Q: The target is a short-chain dehydrogenase from Hypocreales: MPGISPIVLILGAGPKVGLPTAKAFASRGYKVAVAARSLNEADSTDSQLNIKSDFANPDDVVNAFVKVKRELGIPSVVIYNGMS

The starting minibinder is: PSVEELMRDAREILRELHARGIPPPDEYVPYSRAEMRRFVRRADLRPVAEFVEEGTEVFIFVPANQ

Modelled complex:
Amino acid sequence: MPGISPIVLILGAGPKVGLPTAKAFASRGYKVAVAARSLNEADSTDSQLNIKSDFANPDDVVNAFVKVKRELGIPSVVIYNGMS
Amino acid sequence: PSVEELMRDAREILRELHARGIPPPDEYVPYSRAEMRRFVRRADLRPVAEFVEEGTEVFIFVPANQ
């Protein structure tokens, strides 16, 4: 069944920025995944799925989306700091 | 939630973080919007809105139901 679920993927947020950003979304009822090079996947919690990614490799962008779909569900929001 | 609710949530949250001094995600994702659209389509997602709030790129998706 197609539907929109409050699931956010935060690309490029290490633990210093990713934690408060993830908490802000989680406080609004979002399931949260964070994907970055500086994350430890073993530090994932019920409120924050960590995905270790290196975005110098474009396949890591696609694979982050695939992992979120498998683990949390279809993401409805992605945020990142990208090229202007 | 509707697409409009998702957009409003993202704007409000990013504005709150900015007001608290929390910067945008600190590792750059070095791809254009067009490249990001191609990546999300490879992941079988359909972007329905794209905007910038407080220096942060935002995409809103629905399931690819084609």

All structures and effects on binding here are computed predictions, with no experimental test behind them.

How does V29T+F59P fare? Binder loop residue V29 rests against target L11, F55 and Y80 and shares a backbone hydrogen bond with N81. Binder strand residue F59 pairs with the backbone of target V78 and touches Y80.

A: It ranks far worse than the starting design, which remains the incumbent. T29 keeps only target F55, and P59 only Y80. Proline lacks the amide hydrogen for strand pairing and threonine makes a hydrophobic contact more polar, so either could be responsible.

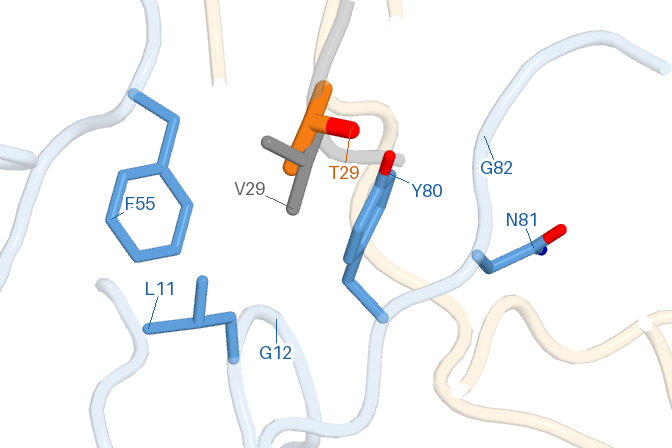
V29T is shown near target L11, F55, Y80 and N81, with the old side chain gray, the new one orange and target residues blue. Each close-up shows one of several predicted models, with close polar atoms joined by dashes; the text goes by what most predictions agree on, which may be fewer bonds.

Q: What about D9I? In the binder's first helix, D9 forms a salt bridge with target R28 and a hydrogen bond with Y30.

A: It is predicted to impair binding. I9 still touches target Y30 but makes neither polar bond, and binder P1 and L6 lose contacts nearby. The carboxylate probably helps position this helix.

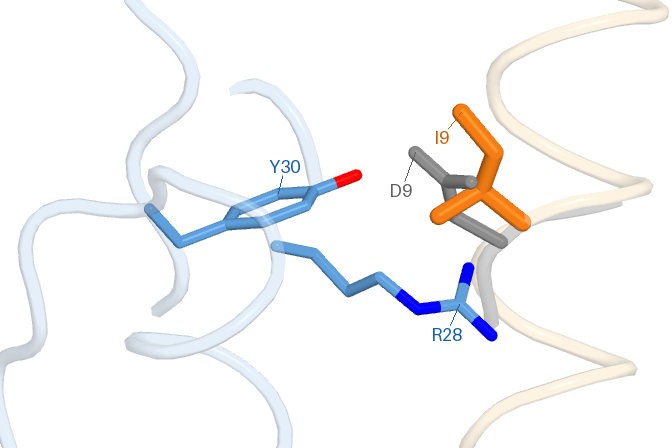
D9I is shown with target R28 and Y30.

Q: And E12R+D44F? Binder E12, on the same helix, also pairs with target R28, while binder loop residue D44 only grazes target K69.

A: The variant ranks worse. R12 puts a positive charge beside target R28, and F44 remains at the fringe of the interface. Repulsion is a plausible cause, though the mutations are not tested separately.

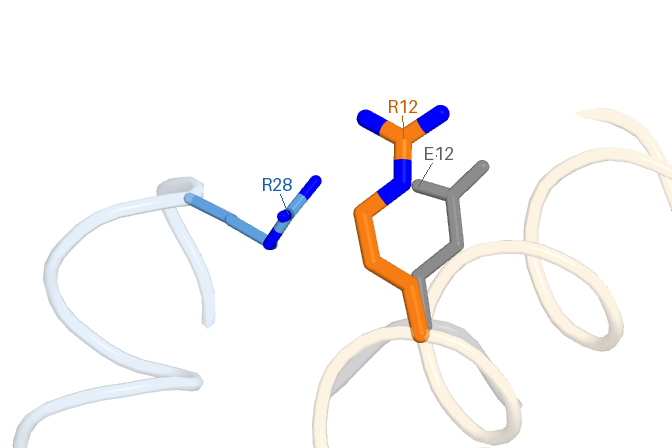
E12R appears beside target R28.

Q: What does L6Q+I60T do? Binder L6, in the first helix, touches target Y30, S76 and V77; binder I60, in the second strand, also meets V77.

A: It is inferior by the score. Q6 hydrogen-bonds to target S76 but leaves Y30 and V77, and T60 hardly reaches the target. The new bond seems a poor trade for hydrophobic cover over V77.

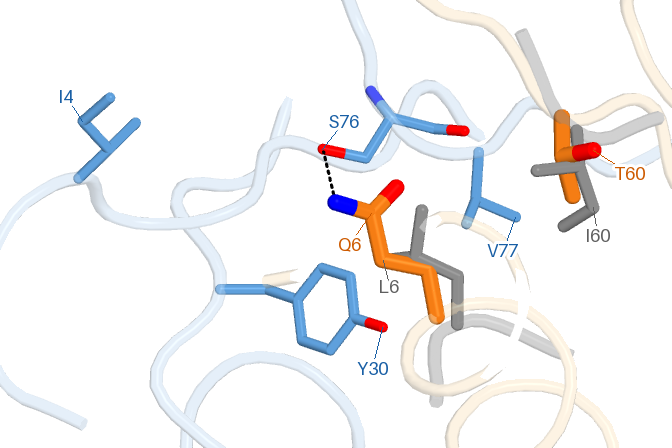
L6Q and I60T are shown with target Y30, S76 and V77.

Q: How about I13V+F39L? Binder I13, in the first helix, lies against target A24, F25 and R28. Binder F39, in the second, covers target P58, V61 and V62.

A: It ranks about level, so the incumbent stays. Both smaller side chains keep their partners, although binder E16 loses its salt bridge to target R28. These patches appear to tolerate somewhat smaller hydrophobic residues.

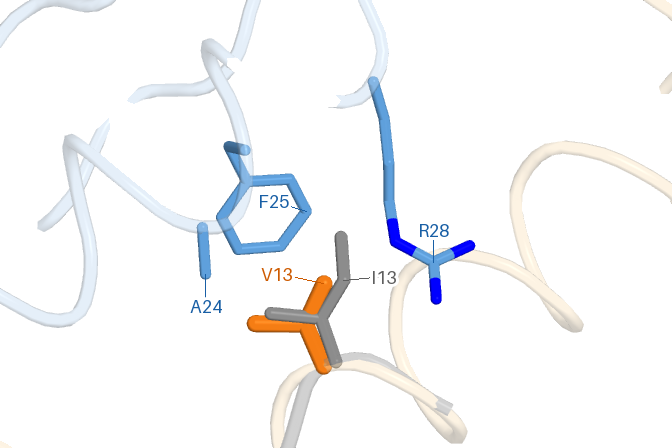
I13V is drawn with target A24, F25 and R28.

Q: Binder loop residue Y28 touches target N81. What happens with Y28H?

A: Predicted binding is essentially unchanged. H28 keeps target N81 and also reaches M83, suggesting that either ring serves here.

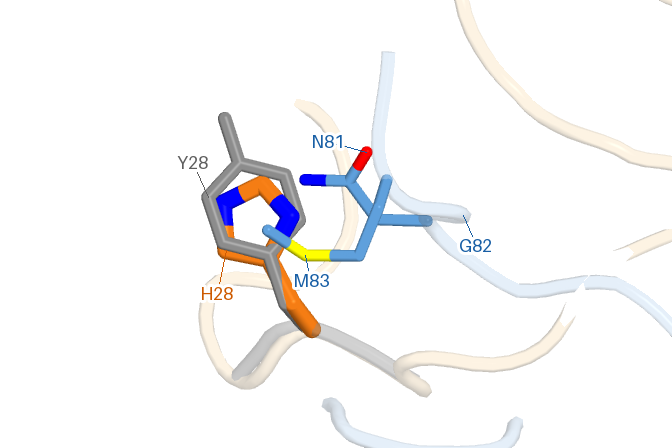
Y28H appears with target N81, G82 and M83.

Q: What about D44I, at the binder loop position that just brushes target K69?

A: It ranks far worse. The binder adopts a different pose, with I44 against target Y80. The old contact is too slight to explain this; aspartate may support the loop's shape, or an exposed isoleucine may favor another arrangement.

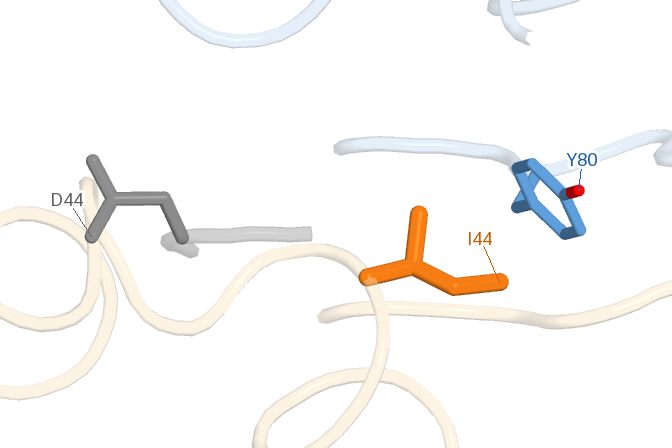
D44I is shown near target Y80, with the old binder laid onto the new pose.

Q: And P1K? The binder's first residue rests on target P6.

A: The ranking hardly moves. K1 keeps target P6, reaches Y30 and forms a backbone hydrogen bond with I4. Extra contacts may count for little at a potentially mobile chain end.

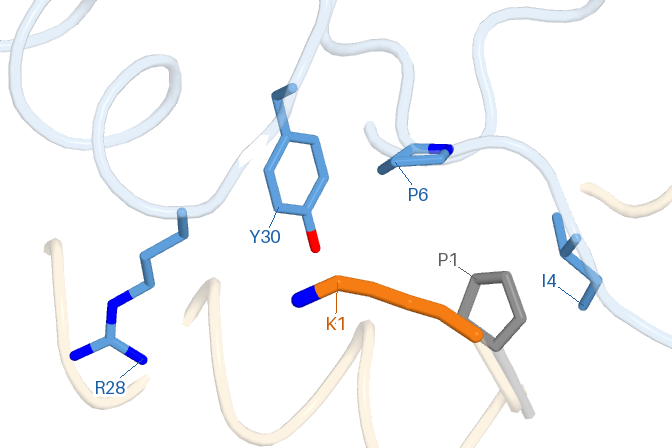
P1K is drawn with target I4, P6 and Y30.

Q: In the binder's second strand, V58 meets target I79. How does V58L compare?

A: It is predicted to impair binding. L58 still meets target I79, but binder L6 loses target S76 and V77, and binder P1 loses target P6. The longer side chain may nudge the first helix aside.

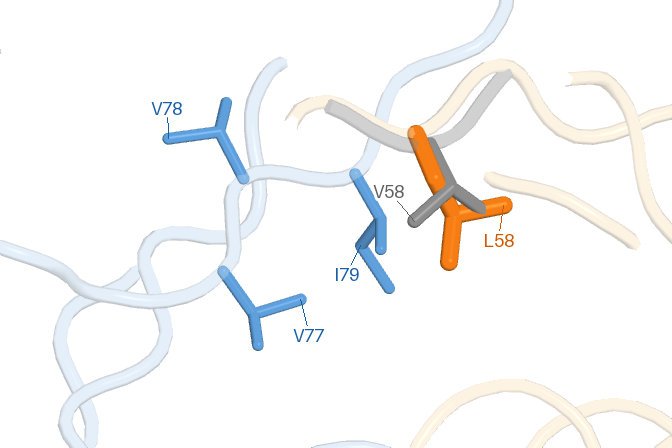
V58L is shown with target V77, V78 and I79.

Q: What comes of Y31L+R42Y? Binder loop residue Y31 hydrogen-bonds to the backbone of target F55 and touches P58 and V61. Binder R42, in the second helix, forms a salt bridge with target D59 and touches V62.

A: This pair ranks worse. L31 keeps target V61 and gains a backbone hydrogen bond to Y80, but gives up F55 and P58. Y42 finds no stable partner. Either loss could matter.

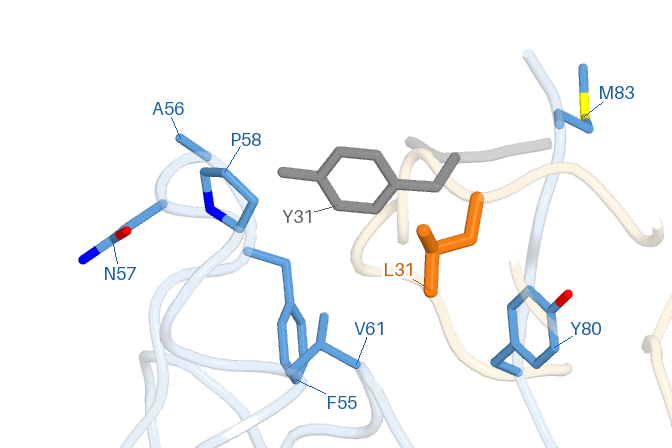
Y31L appears with target F55, P58, V61 and Y80.

Q: How about T56V+E57D? Both residues lie in the binder's second strand against target Y80, and E57 pairs with its backbone.

A: It ranks better and becomes the incumbent. V56 now meets target I79, while D57 keeps the Y80 contacts and adds a hydrogen bond to the backbone of target G82. The hydrophobic pairing, the new bond or both may secure this end of the strand.

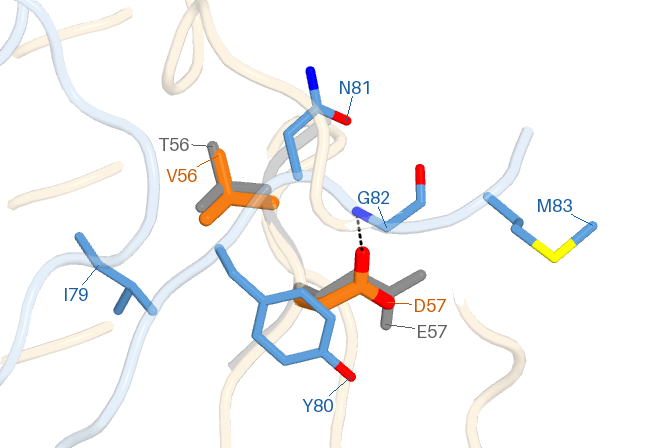
T56V and E57D are shown with target I79, Y80 and G82.

Q: On that background, what does D9S+L17M do? In the first helix, binder D9 bonds to target R28 and Y30, and binder L17 touches target T21.

A: By the score, it is inferior. S9 keeps the hydrogen bond to target Y30 but loses the salt bridge, while M17 adds target A24. Together with D9I, this suggests that the negative charge matters, although methionine may contribute.

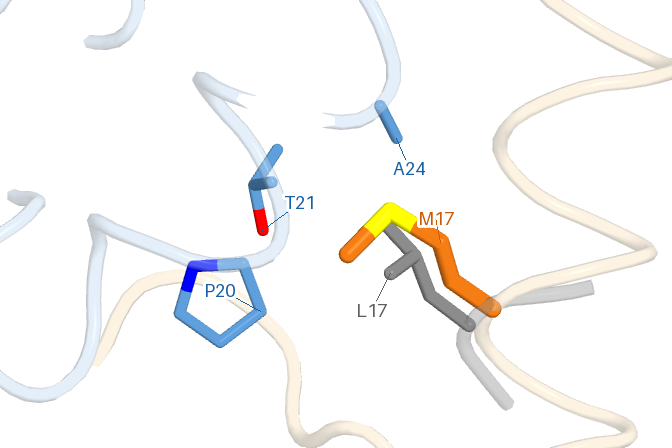
L17M is drawn with target P20, T21 and A24.

Q: Binder V40, in the second helix, touches target F65. What about V40Y?

A: It ranks worse. Y40 still touches target F65, but binder F61 no longer does. The large ring may crowd a shared hydrophobic patch.

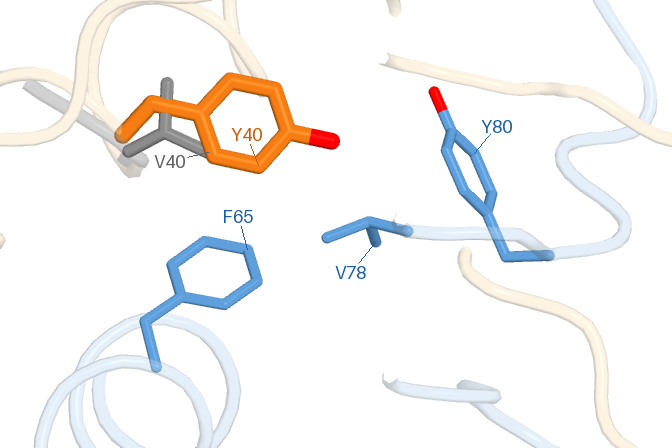
V40Y appears with target F65, V78 and Y80.

Q: And R42M, where the binder's arginine pairs with target D59 and lies against V62?

A: It roughly ties with the incumbent and is not kept. M42 retains target V62 without the salt bridge, so the charge seems dispensable. The setback with Y31L+R42Y more likely reflects losing binder Y31 or the contact with target V62.

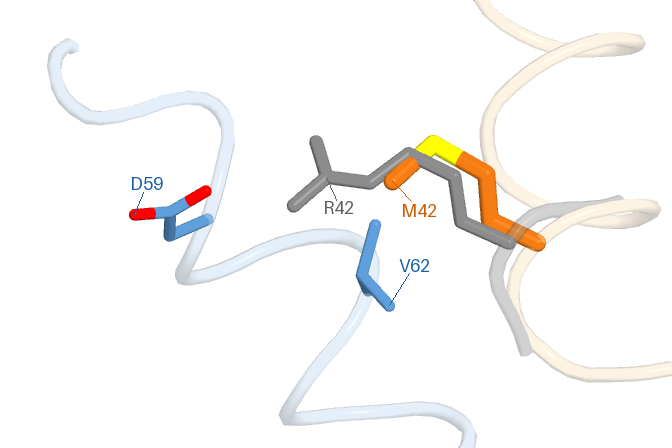
R42M is shown with target D59 and V62.

Q: What does F39Y do to the binder ring covering target P58, V61 and V62?

A: It is predicted to impair binding. Y39 keeps target P58 and V61 but loses V62. Leucine retains that contact in the earlier variant, so the patch probably dislikes the hydroxyl's added length or polarity.

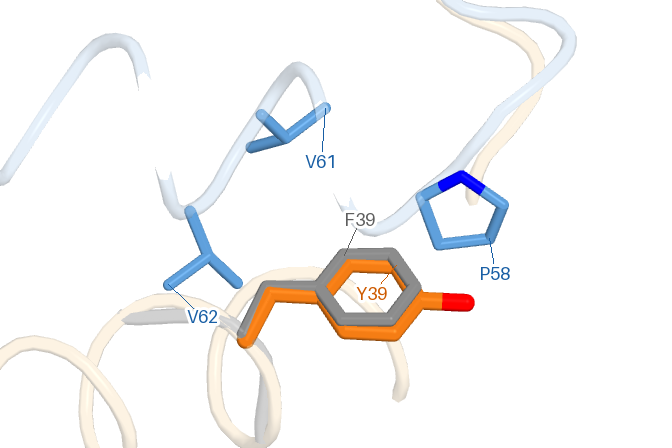
F39Y is drawn with target P58, V61 and V62.

Q: How does E27N+V29S fare? In the binder loop, E27 touches target G12, A36 and R37, hydrogen-bonding to the backbone there. Binder V29 meets target L11, F55 and Y80 and bonds to N81.

A: It ranks worse. N27 merely touches target G12, and S29 keeps only its backbone bond to N81. The loop loses both polar and hydrophobic anchoring. Both variants with a polar residue at binder position 29 suffer, but neither isolates that change.

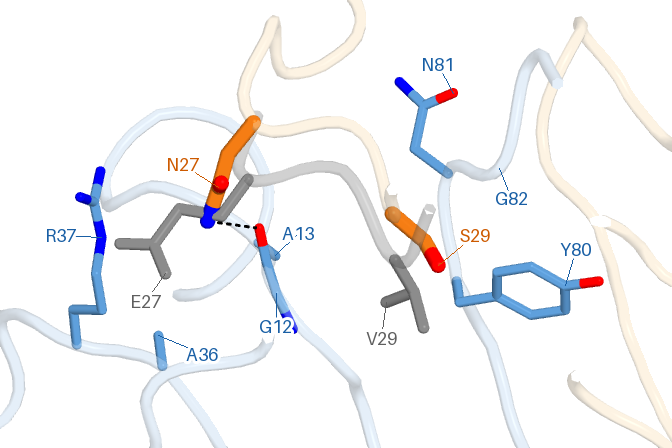
E27N and V29S appear with target G12, A36, R37, Y80 and N81.

Q: What about F59M? Binder F59 pairs with the backbone of target V78 and leans on Y80.

A: It is superior by the score and becomes the incumbent. M59 preserves the backbone bond that proline loses and nestles against target V78 instead of Y80. Binder F61 also gains packing against target S76 and V77. A flexible side chain may let the strands fit more closely.

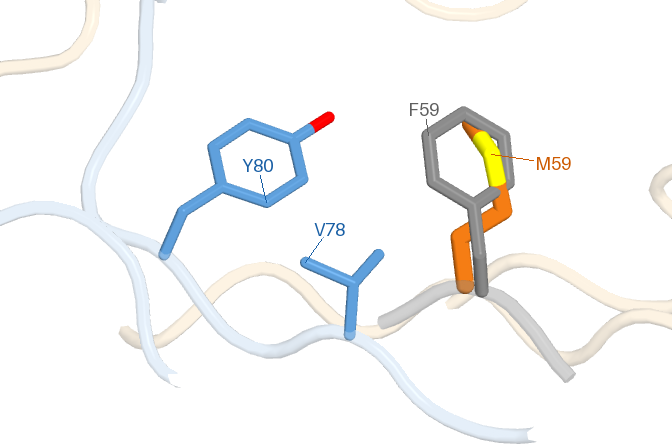
F59M is shown with target V78 and Y80.

Q: And P25L? Binder loop residue P25 touches target G12, A13, Y80 and N81, with a backbone hydrogen bond to N81.

A: It ranks about the same and is not adopted. L25 trades target A13 for I79 and loses the hydrogen bond, while binder P24 gains one to target T21. Gains and losses may cancel.

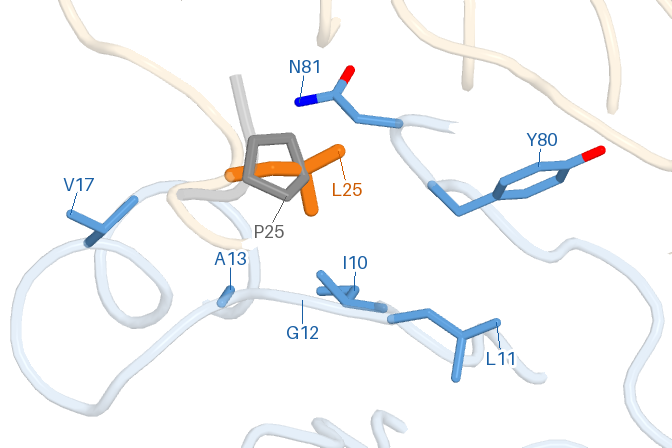
P25L is drawn with target G12, A13, Y80 and N81.

Q: Which design ranks best overall?

A: The one carrying T56V+E57D+F59M, which ranks better than the start and has a confidently predicted interface: PSVEELMRDAREILRELHARGIPPPDEYVPYSRAEMRRFVRRADLRPVAEFVEEGVDVMIFVPANQ

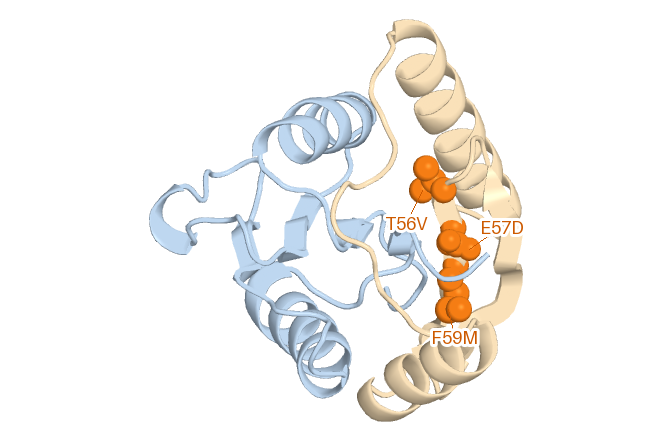
The final complex shows the target in pale blue and the binder in pale orange, with side chains that differ from the start as orange spheres.

Q: What does this target want from a binder?

A: The predictions favor a binder strand paired with target S76, V78 and Y80 through binder F61, M59 and D57. Methionine outranks phenylalanine at 59, while V56 and D57 earn credit only together. Binder L6, V58 and I60 supply hydrophobic cover for target V77 and I79.

Elsewhere, they favor acidic binder residues at 9 and 12 near target R28, and a loop retaining E27 and Y31 for hydrogen bonds and V29 for hydrophobic contact, though much of that evidence comes from paired mutations. Binder positions 13 and 39 suit nonpolar side chains, and 40 a compact one. Positions 1, 25, 28 and 42 show some latitude.

The predictions argue against proline in the pairing strand, positive charge beside target R28, and polar groups on the hydrophobic patches. They also disfavor extra bulk at binder positions 40 and 58, and a hydrophobic replacement for binder D44, despite how little it touches the target.